Q: The target is the putative Se/S carrier protein-like domain-containing protein from Clostridiaceae.

Target sequence: MKNMPEEESYYIAVFESKNHALQTYQHLEGLNLQQFQIIATPCKIKAGCSYSIRFDALEDLDVLIRETKRVHKKIASVYYVERTNRIRSFKKIKII

Starting nanobody, numbered sequentially along the chain: DVQLQASGGGSVQAGGSLRLSCVASQNVSDFILMGWYRQVPGSQRERVALILGDNIYYAGSVEGRFTISRDNAKNSIYLQMNNLKPEDSAVYYCRAGRSGSYWGQGTQVTVSS

In silico complex, binder last:
Amino acid sequence: MKNMPEEESYYIAVFESKNHALQTYQHLEGLNLQQFQIIATPCKIKAGCSYSIRFDALEDLDVLIRETKRVHKKIASVYYVERTNRIRSFKKIKII
Amino acid sequence: DVQLQASGGGSVQAGGSLRLSCVASQNVSDFILMGWYRQVPGSQRERVALILGDNIYYAGSVEGRFTISRDNAKNSIYLQMNNLKPEDSAVYYCRAGRSGSYWGQGTQVTVSS
């Protein structure tokens, strides 16, 4: 394993429920919007079995918000995820 | 990386049945997304059936006729296709992954009237 700083960063959108996440994701997948990935919600963010949507670029957040509204679902929170030396940090992003 | 091997395609008369199989090189129990897509030459690939977490989605044209399933013990994803129609003729691709998307090589389904 490397002992030098190695960064990976991305964003995670957490939805009001797992069904909101799944319904939104199937909608995005149906539009062939491949910049979005379905993932299990990290346990540090939310306990229990839930799903979230990952994306790598902040500019895709506007697309995600628009399409989520179109299918009448709600994003609860968005996190910036940063991994350095195999340690992940989660920083909540203010969305207005 | 996940390797996906699709099989089970072939030729069948309208009204017949086929079962497609997709074997993964890794344990499918951890996959969030598992699906089948199809493509005819000159058209875009279209979604046929999708397992997404606890939910299953079908294209309207196949609902009631096709069933997607998985068998974790065999690391396999299946598509049972019943009451096949000529418009179901296509190359069928499986797709799966834990958080990324991997694709199988495709298997041809040909339905003659």

A: All structures and binding outcomes discussed here are computed predictions, not measurements.

Q: Would G53F in the binder's CDR2, with R98D and S99N in CDR3, be a gain or a loss for binding?

A: A predicted loss. The original residues only graze the target, G53 at L22 and Y51, R98 at I38, and S99 along Q37 to I39. The mutant has no reliable placement on the target, so its contacts cannot show which mutation is responsible.

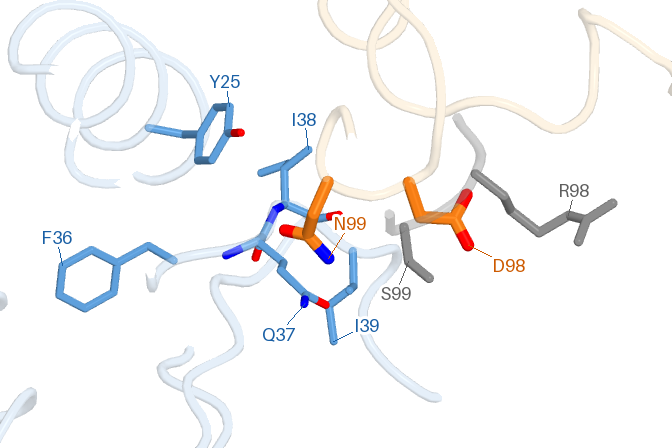
S99N and R98D laid onto the parent's pose near target Y25, F36, Q37, I38 and I39, with old side chains gray, new ones orange and target residues blue. In every panel, a dashed line is a polar contact in that particular model; only those that persist from model to model count as bonds in the text.

Q: Does S99T alone make the binder stickier?

A: No, it is predicted to be less sticky. Threonine keeps the hydroxyl and adds a methyl group where serine brushes target Q37, I38 and I39. No dependable pose emerges, and those light contacts do not explain why.

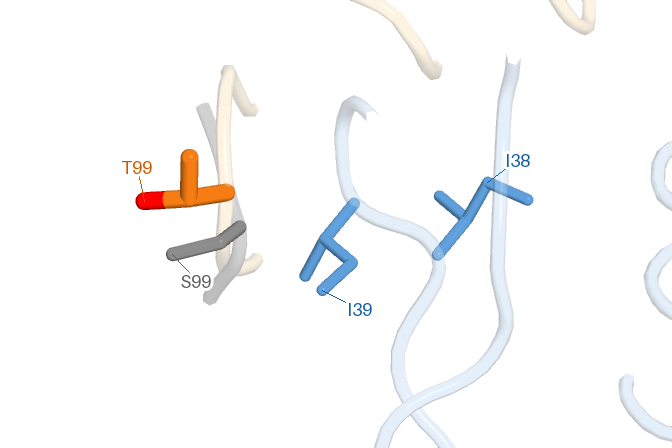
Binder S99T beside target I38 and I39.

Q: If N55P, Y57W and S99G were the only differences from the parent sequence, would binding stay the same?

A: No, it is expected to decrease. In CDR2, binder Y57 rests against target Q26, while binder N55 skims target N19, L22 and Q23. Proline restricts the backbone, tryptophan adds bulk and glycine loosens CDR3. Any could matter, but the mutant's pose is too uncertain to tell.

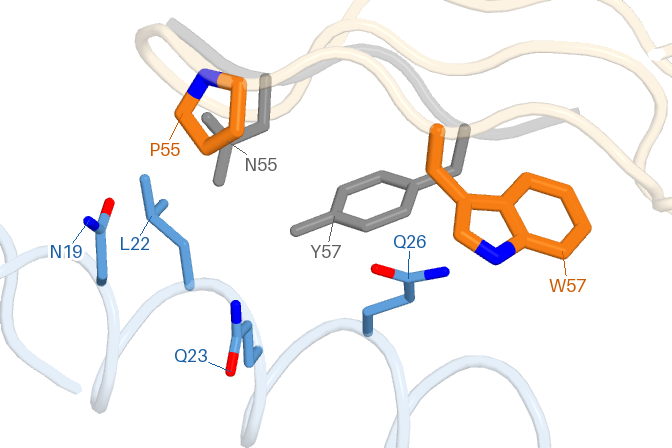
Binder Y57W and N55P near target N19, L22, Q23 and Q26.

Q: What does I32Y, in CDR1, do to affinity?

A: It reduces predicted affinity. Binder I32 nestles against target I38, I39 and Y51, a largely hydrophobic patch of strand. With tyrosine there is no convincing pose, which suggests that a large ring with a polar tip fits this patch poorly.

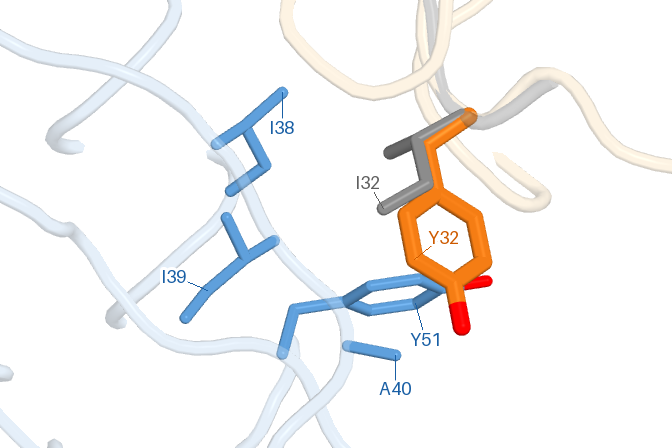
Binder I32Y laid onto the parent's pose, with target I38, I39, A40 and Y51.

Q: Would N55Q, in CDR2, be a gain or a loss?

A: A predicted gain, and this design becomes the parent sequence. Asparagine hardly reaches target N19, L22 and Q23, whereas glutamine hydrogen-bonds to N19 and lies against L22. The extra methylene probably brings the same amide within reach. Binder S99 also gains a hydrogen bond to the backbone of target I38.

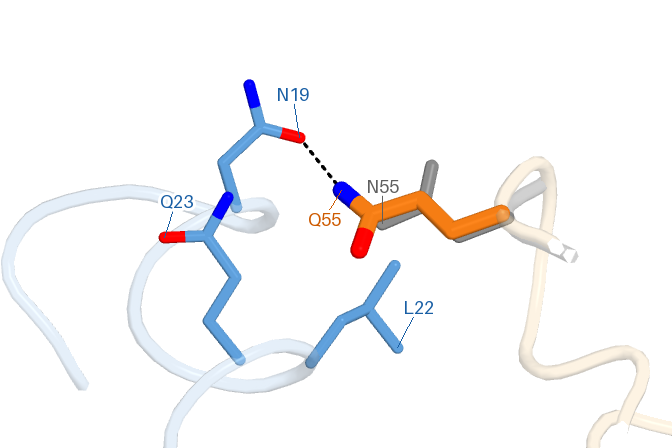
Binder N55Q with target N19, L22 and Q23.

Q: Do L33A, Y57D and G97N, one in each CDR, make the binder stickier?

A: Yes, far stickier in the prediction, and all three join the parent sequence. Alanine gives up most of leucine's contact with target Y25. Aspartate keeps tyrosine's packing against target Q26 and adds a hydrogen bond to it. Where glycine had no steady contact, asparagine hydrogen-bonds to target Y25 and rests on I38.

The pose also shifts. In the binder's framework, Y37 now meets target Q34, Q44 bonds to the backbone of target N32, and the R45 backbone bonds to target Q34. Binder R47 loses its hydrogen bonds to target Q26 and its salt bridge with E29. Smaller side chains at 33 and 57 may allow this reseating, but no single mutation can take the credit.

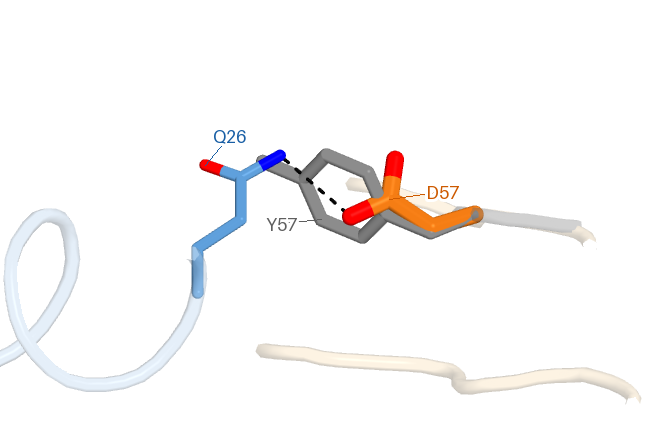
Binder Y57D beside target Q26, with the old binder laid onto the new pose.

Q: With S101V in CDR3 as the only difference, would binding remain the same?

A: No, modelled binding falls sharply. Binder S101 lies against target Q37 and hydrogen-bonds to it through its own backbone, while valine keeps only the packing. Binder R95 and N97 gain bonds to the target strand, but binder R45, R47 and R95 lose bonds to the target loop at N32 and Q34. The branched side chain may nudge the binder out of alignment.

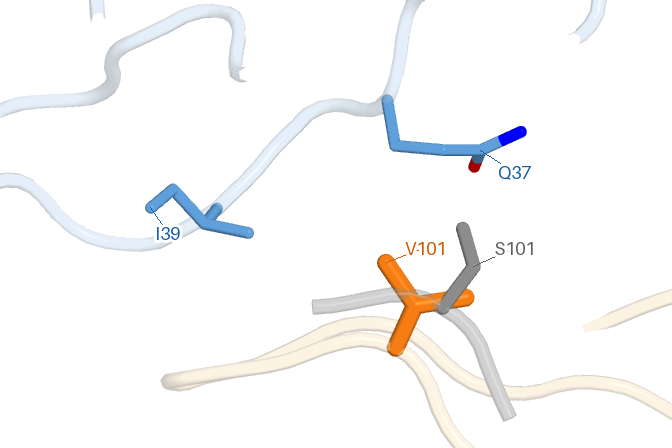
Binder S101V with target Q37 and I39.

Q: What do L52F in CDR2 and S99H and S101D in CDR3 do to affinity?

A: They greatly reduce computed affinity. Phenylalanine covers the same target residues as leucine, L22, Y25 and Q26, and aspartate keeps serine's contacts with target Q37. Histidine, however, lacks the bond that the binder S99 backbone now makes to target R54, and binder R95 loses its bonds to target Y25 and the F36 backbone. These losses plausibly outweigh new contacts from binder A33 and R47.

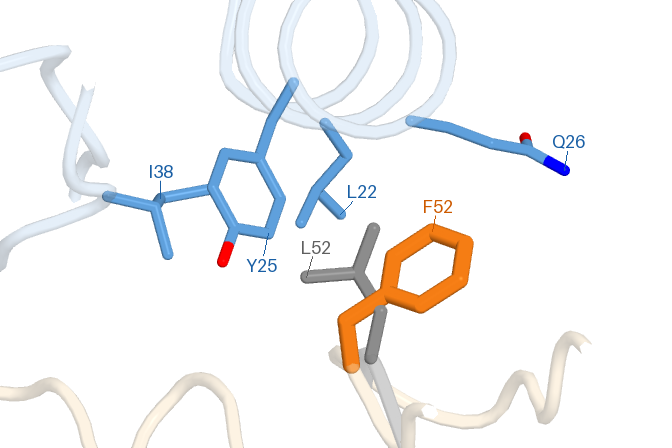
Binder L52F among target L22, Y25, Q26 and I38.

Q: Would I32V, R98W and S99F together be a gain or a loss?

A: A large predicted loss, with no trustworthy pose. In the parent sequence, binder I32 covers target I38, I39, A40 and Y51, and the backbones of binder R98 and S99 bond to target A40 and R54 respectively. Valine may underfill the patch, or the two aromatic rings may disturb CDR3.

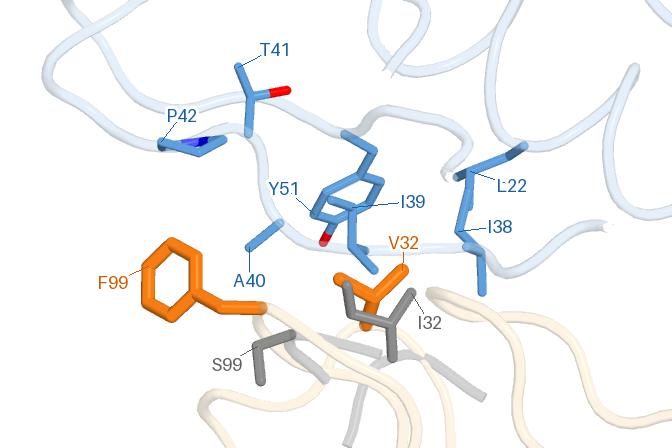
Binder I32V and S99F near target residues including I38, I39, A40 and Y51.

Q: Do L50F in CDR2 and N97S and S99D in CDR3 make the binder stickier?

A: No, less sticky, as modelled. Phenylalanine leans on target E29 as leucine does. Serine, perhaps too short, loses asparagine's hydrogen bond to target Y25 and only skims I38, while aspartate lacks the backbone bond to target R54. Binder D57 also lets go of target Q26, although binder R47 gains a bond to the target E29 backbone.

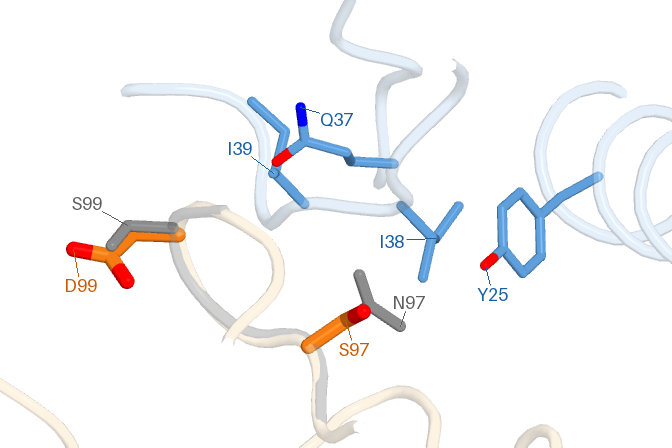
Binder N97S and S99D with target Y25, Q37, I38 and I39.

Q: If A33F in CDR1 were the only change, would binding hold steady?

A: No, it is predicted to drop steeply. Alanine sits lightly beside target Y25 and I38, and the phenylalanine design cannot be placed with confidence. The shifted pose probably leaves too little room for a ring, so a light contact need not mean an empty pocket.

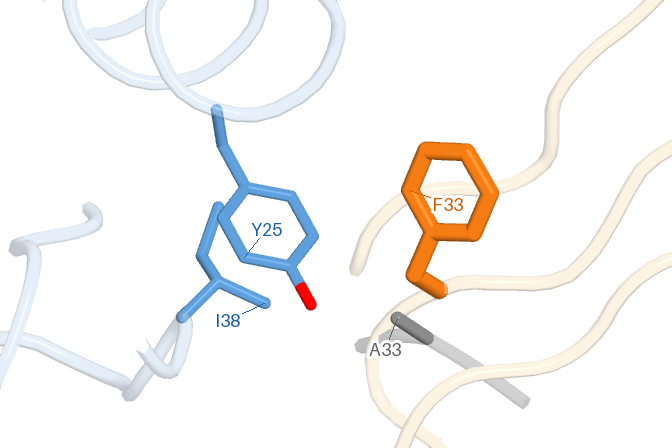
Binder A33F beside target Y25 and I38.

Q: What does L50S do to affinity?

A: It lowers expected affinity. Leucine rests against target E29, while serine makes no lasting contact. A new bond from binder N97 to the target I38 backbone does not compensate. Even a charged glutamate has a hydrocarbon stem, which leucine probably helps to cover.

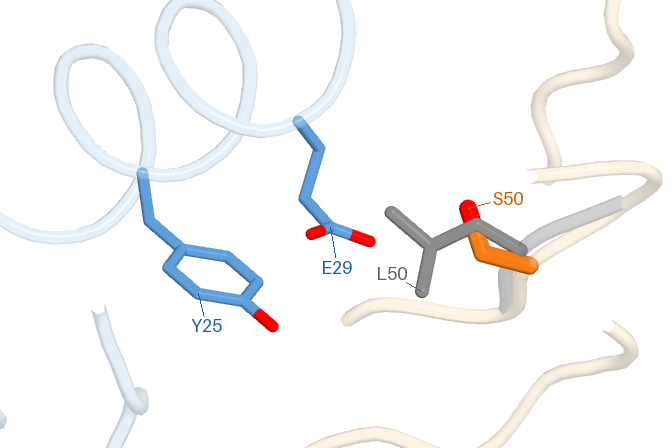
Binder L50S near target Y25 and E29.

Q: Would D54S in CDR2, paired with S99T, be a gain or a loss?

A: A predicted gain, and both enter the parent sequence. Neither aspartate nor serine at binder position 54 has a steady contact in this pose, and threonine keeps the backbone bond to target R54. Binder N97 gains a bond to the target I38 backbone, but the mutated residues' own contacts do not explain the improvement. Since S99T alone scores a loss in the starting design, either its effect depends on context or D54S supplies the benefit.

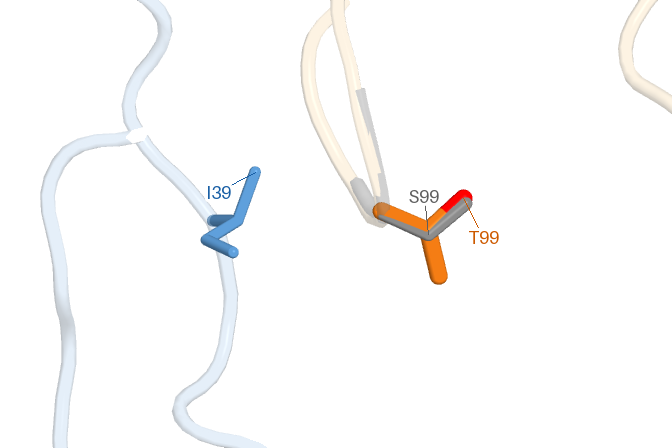
Binder S99T beside target I39.

Q: Does S101L make the binder stickier?

A: No, it is predicted to be much less sticky. Serine provides packing and a backbone hydrogen bond at target Q37, whereas leucine yields no reliable pose. Together with S101V, this suggests that larger hydrophobic side chains are unwelcome here.

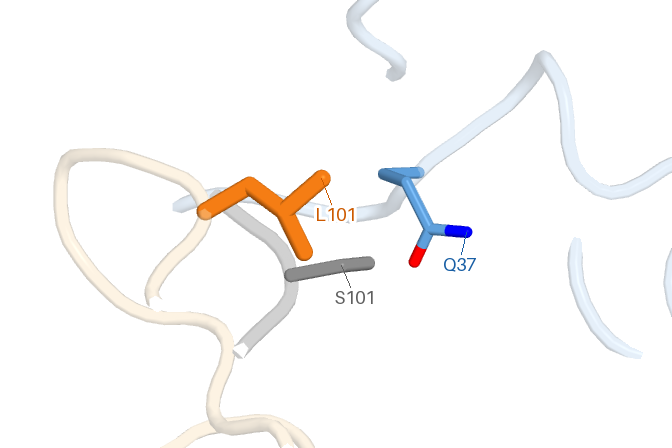
Binder S101L beside target Q37.

Q: If R95T in CDR3 were the only difference, would binding stay the same?

A: No, computed binding decreases greatly. Binder R95 forms a salt bridge with target E29 and hydrogen-bonds to target Y25 and the backbones of Q34 and F36, linking helix and loop. Threonine has neither the charge nor the reach, which likely explains why no clear pose remains.

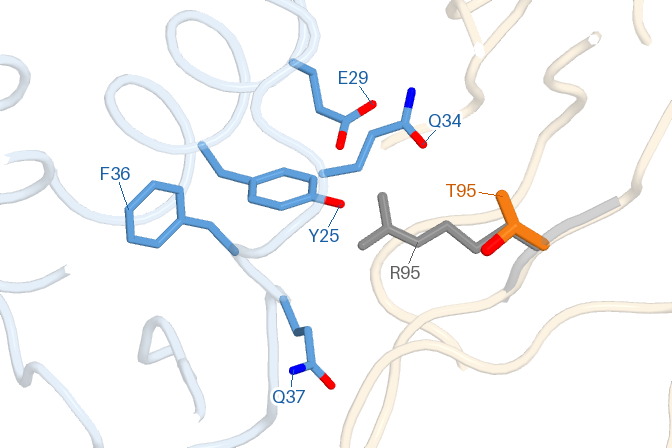
Binder R95T laid onto the parent's pose, with target Y25, E29, Q34, F36 and Q37.

Q: What do L50K, L52F and R95I do to affinity?

A: They cut predicted affinity severely and leave the pose uncertain. Isoleucine cannot reproduce arginine's polar bonds, which may be enough, given R95T. The other two mutations add charge and bulk where the leucines meet the target helix, at E29 and at L22, Y25 and Q26, and their share cannot be separated.

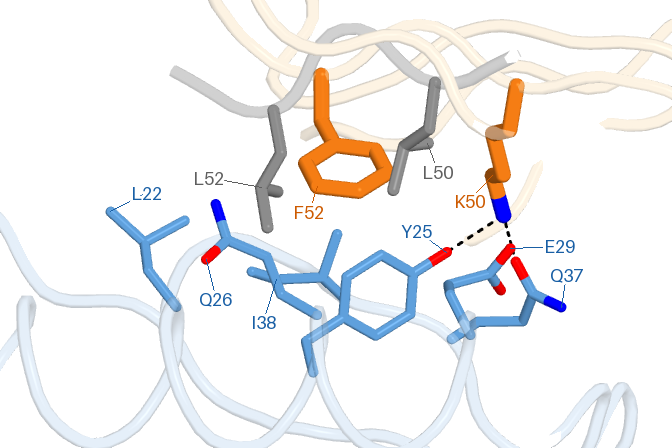
Binder L52F and L50K near target residues including L22, Y25, Q26 and E29.

Q: Would L52G, R95K and N97D be a gain or a loss?

A: A large loss in the prediction. Glycine gives up leucine's packing on the helix and merely grazes target L22. Lysine retains the links to target Y25 and E29 but misses the Q34 and F36 backbones, perhaps because it lacks arginine's broad, forked tip. Aspartate bonds to target Y25 in place of the I38 backbone. Binder L50 gains helix contacts, but binder Y37 and R45 lose contacts with target Q34, and binder D57 loses its bond to target Q26.

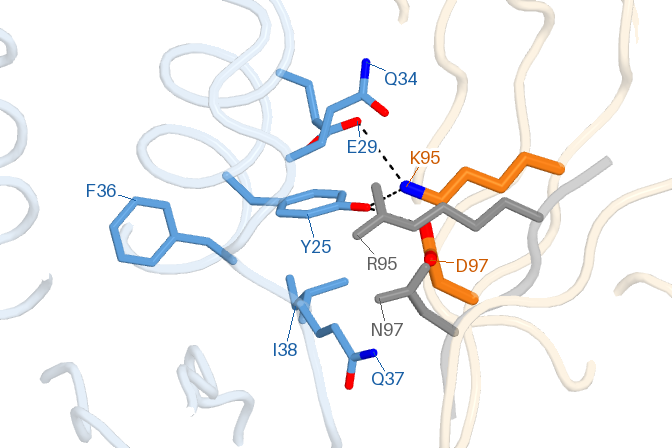
Binder R95K and N97D with target Y25, E29, Q34, F36, Q37 and I38.

Q: Does G100Y, in CDR3, make the binder stickier?

A: No, far less sticky, as computed. Glycine only brushes target Q37, I39 and R54. Tyrosine does settle against R54, and binder R45 and L52 gain contacts, but binder N97 and T99 lose their hydrogen bonds to target I38 and R54 respectively. Glycine's small size or flexibility may let the loop make those bonds.

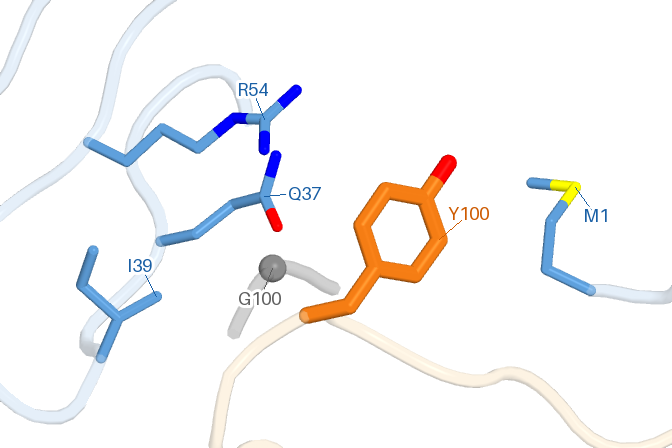
Binder G100Y with target M1, Q37, I39 and R54.

Q: If I32P and D57F were the only differences, would binding remain the same?

A: No, a large decrease is predicted. Proline still meets target I38, I39 and Y51 but misses A40. Phenylalanine lies against target Q26 but cannot supply aspartate's hydrogen bond. Binder R47 gains a salt bridge with target E29, yet binder Y37 loses its packing on target E29 and Q34, and binder Q44 its bond to target N32. Either mutation could be responsible.

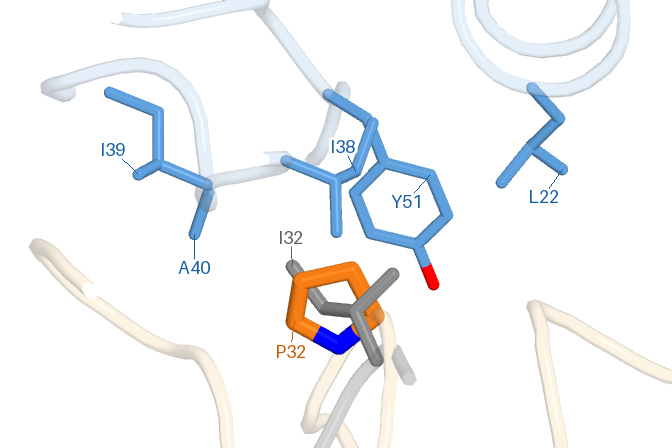
Binder I32P with target L22, I38, I39, A40 and Y51.

Q: Which design is best overall?

A: The one carrying L33A, D54S, N55Q, Y57D, G97N and S99T. It is predicted to bind far better than the starting nanobody, with a confidently modelled interface.

Its sequence: DVQLQASGGGSVQAGGSLRLSCVASQNVSDFIAMGWYRQVPGSQRERVALILGSQIDYAGSVEGRFTISRDNAKNSIYLQMNNLKPEDSAVYYCRANRTGSYWGQGTQVTVSS

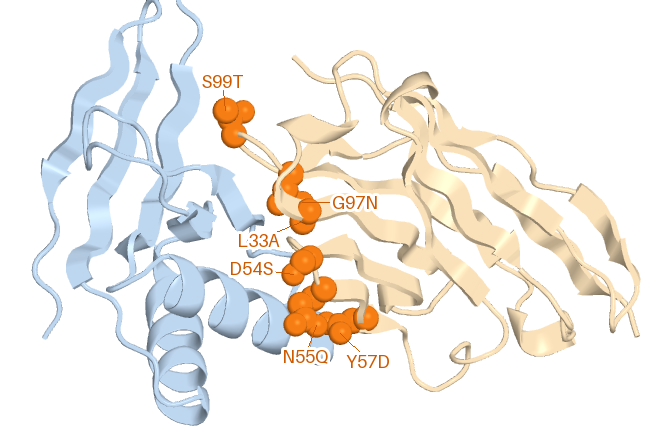
The whole final complex, with the target pale blue, the binder pale orange and side chains that differ from the start as orange spheres.

Q: What does this target want from a binder?

A: The predictions favor an arginine at binder position 95, able to reach target Y25, E29 and the Q34 and F36 backbones at once. Along the target strands, they favor a CDR3 rich in backbone hydrogen bonds, pairing binder N97, R98, T99 and S101 with target I38, A40, R54 and Q37 respectively.

Medium-sized aliphatic side chains suit the packing sites, with binder I32 on the patch around target I38, and binder L50 and L52 against the helix. Binder D57 adds a hydrogen-bond acceptor for target Q26. Glutamine is preferred to asparagine at binder position 55, though its contacts are not prominent in the final interface. The binder's framework contributes too, with Y37, Q44, R45 and R47 holding target E29, N32 and Q34 between them.

The predictions argue against aromatic rings at binder positions 32, 33 and 100, larger hydrophobic residues at 101, and short polar replacements for L50 or R95. They also disfavor several designs that gain new contacts while giving up existing hydrogen bonds to the target's loop and strands.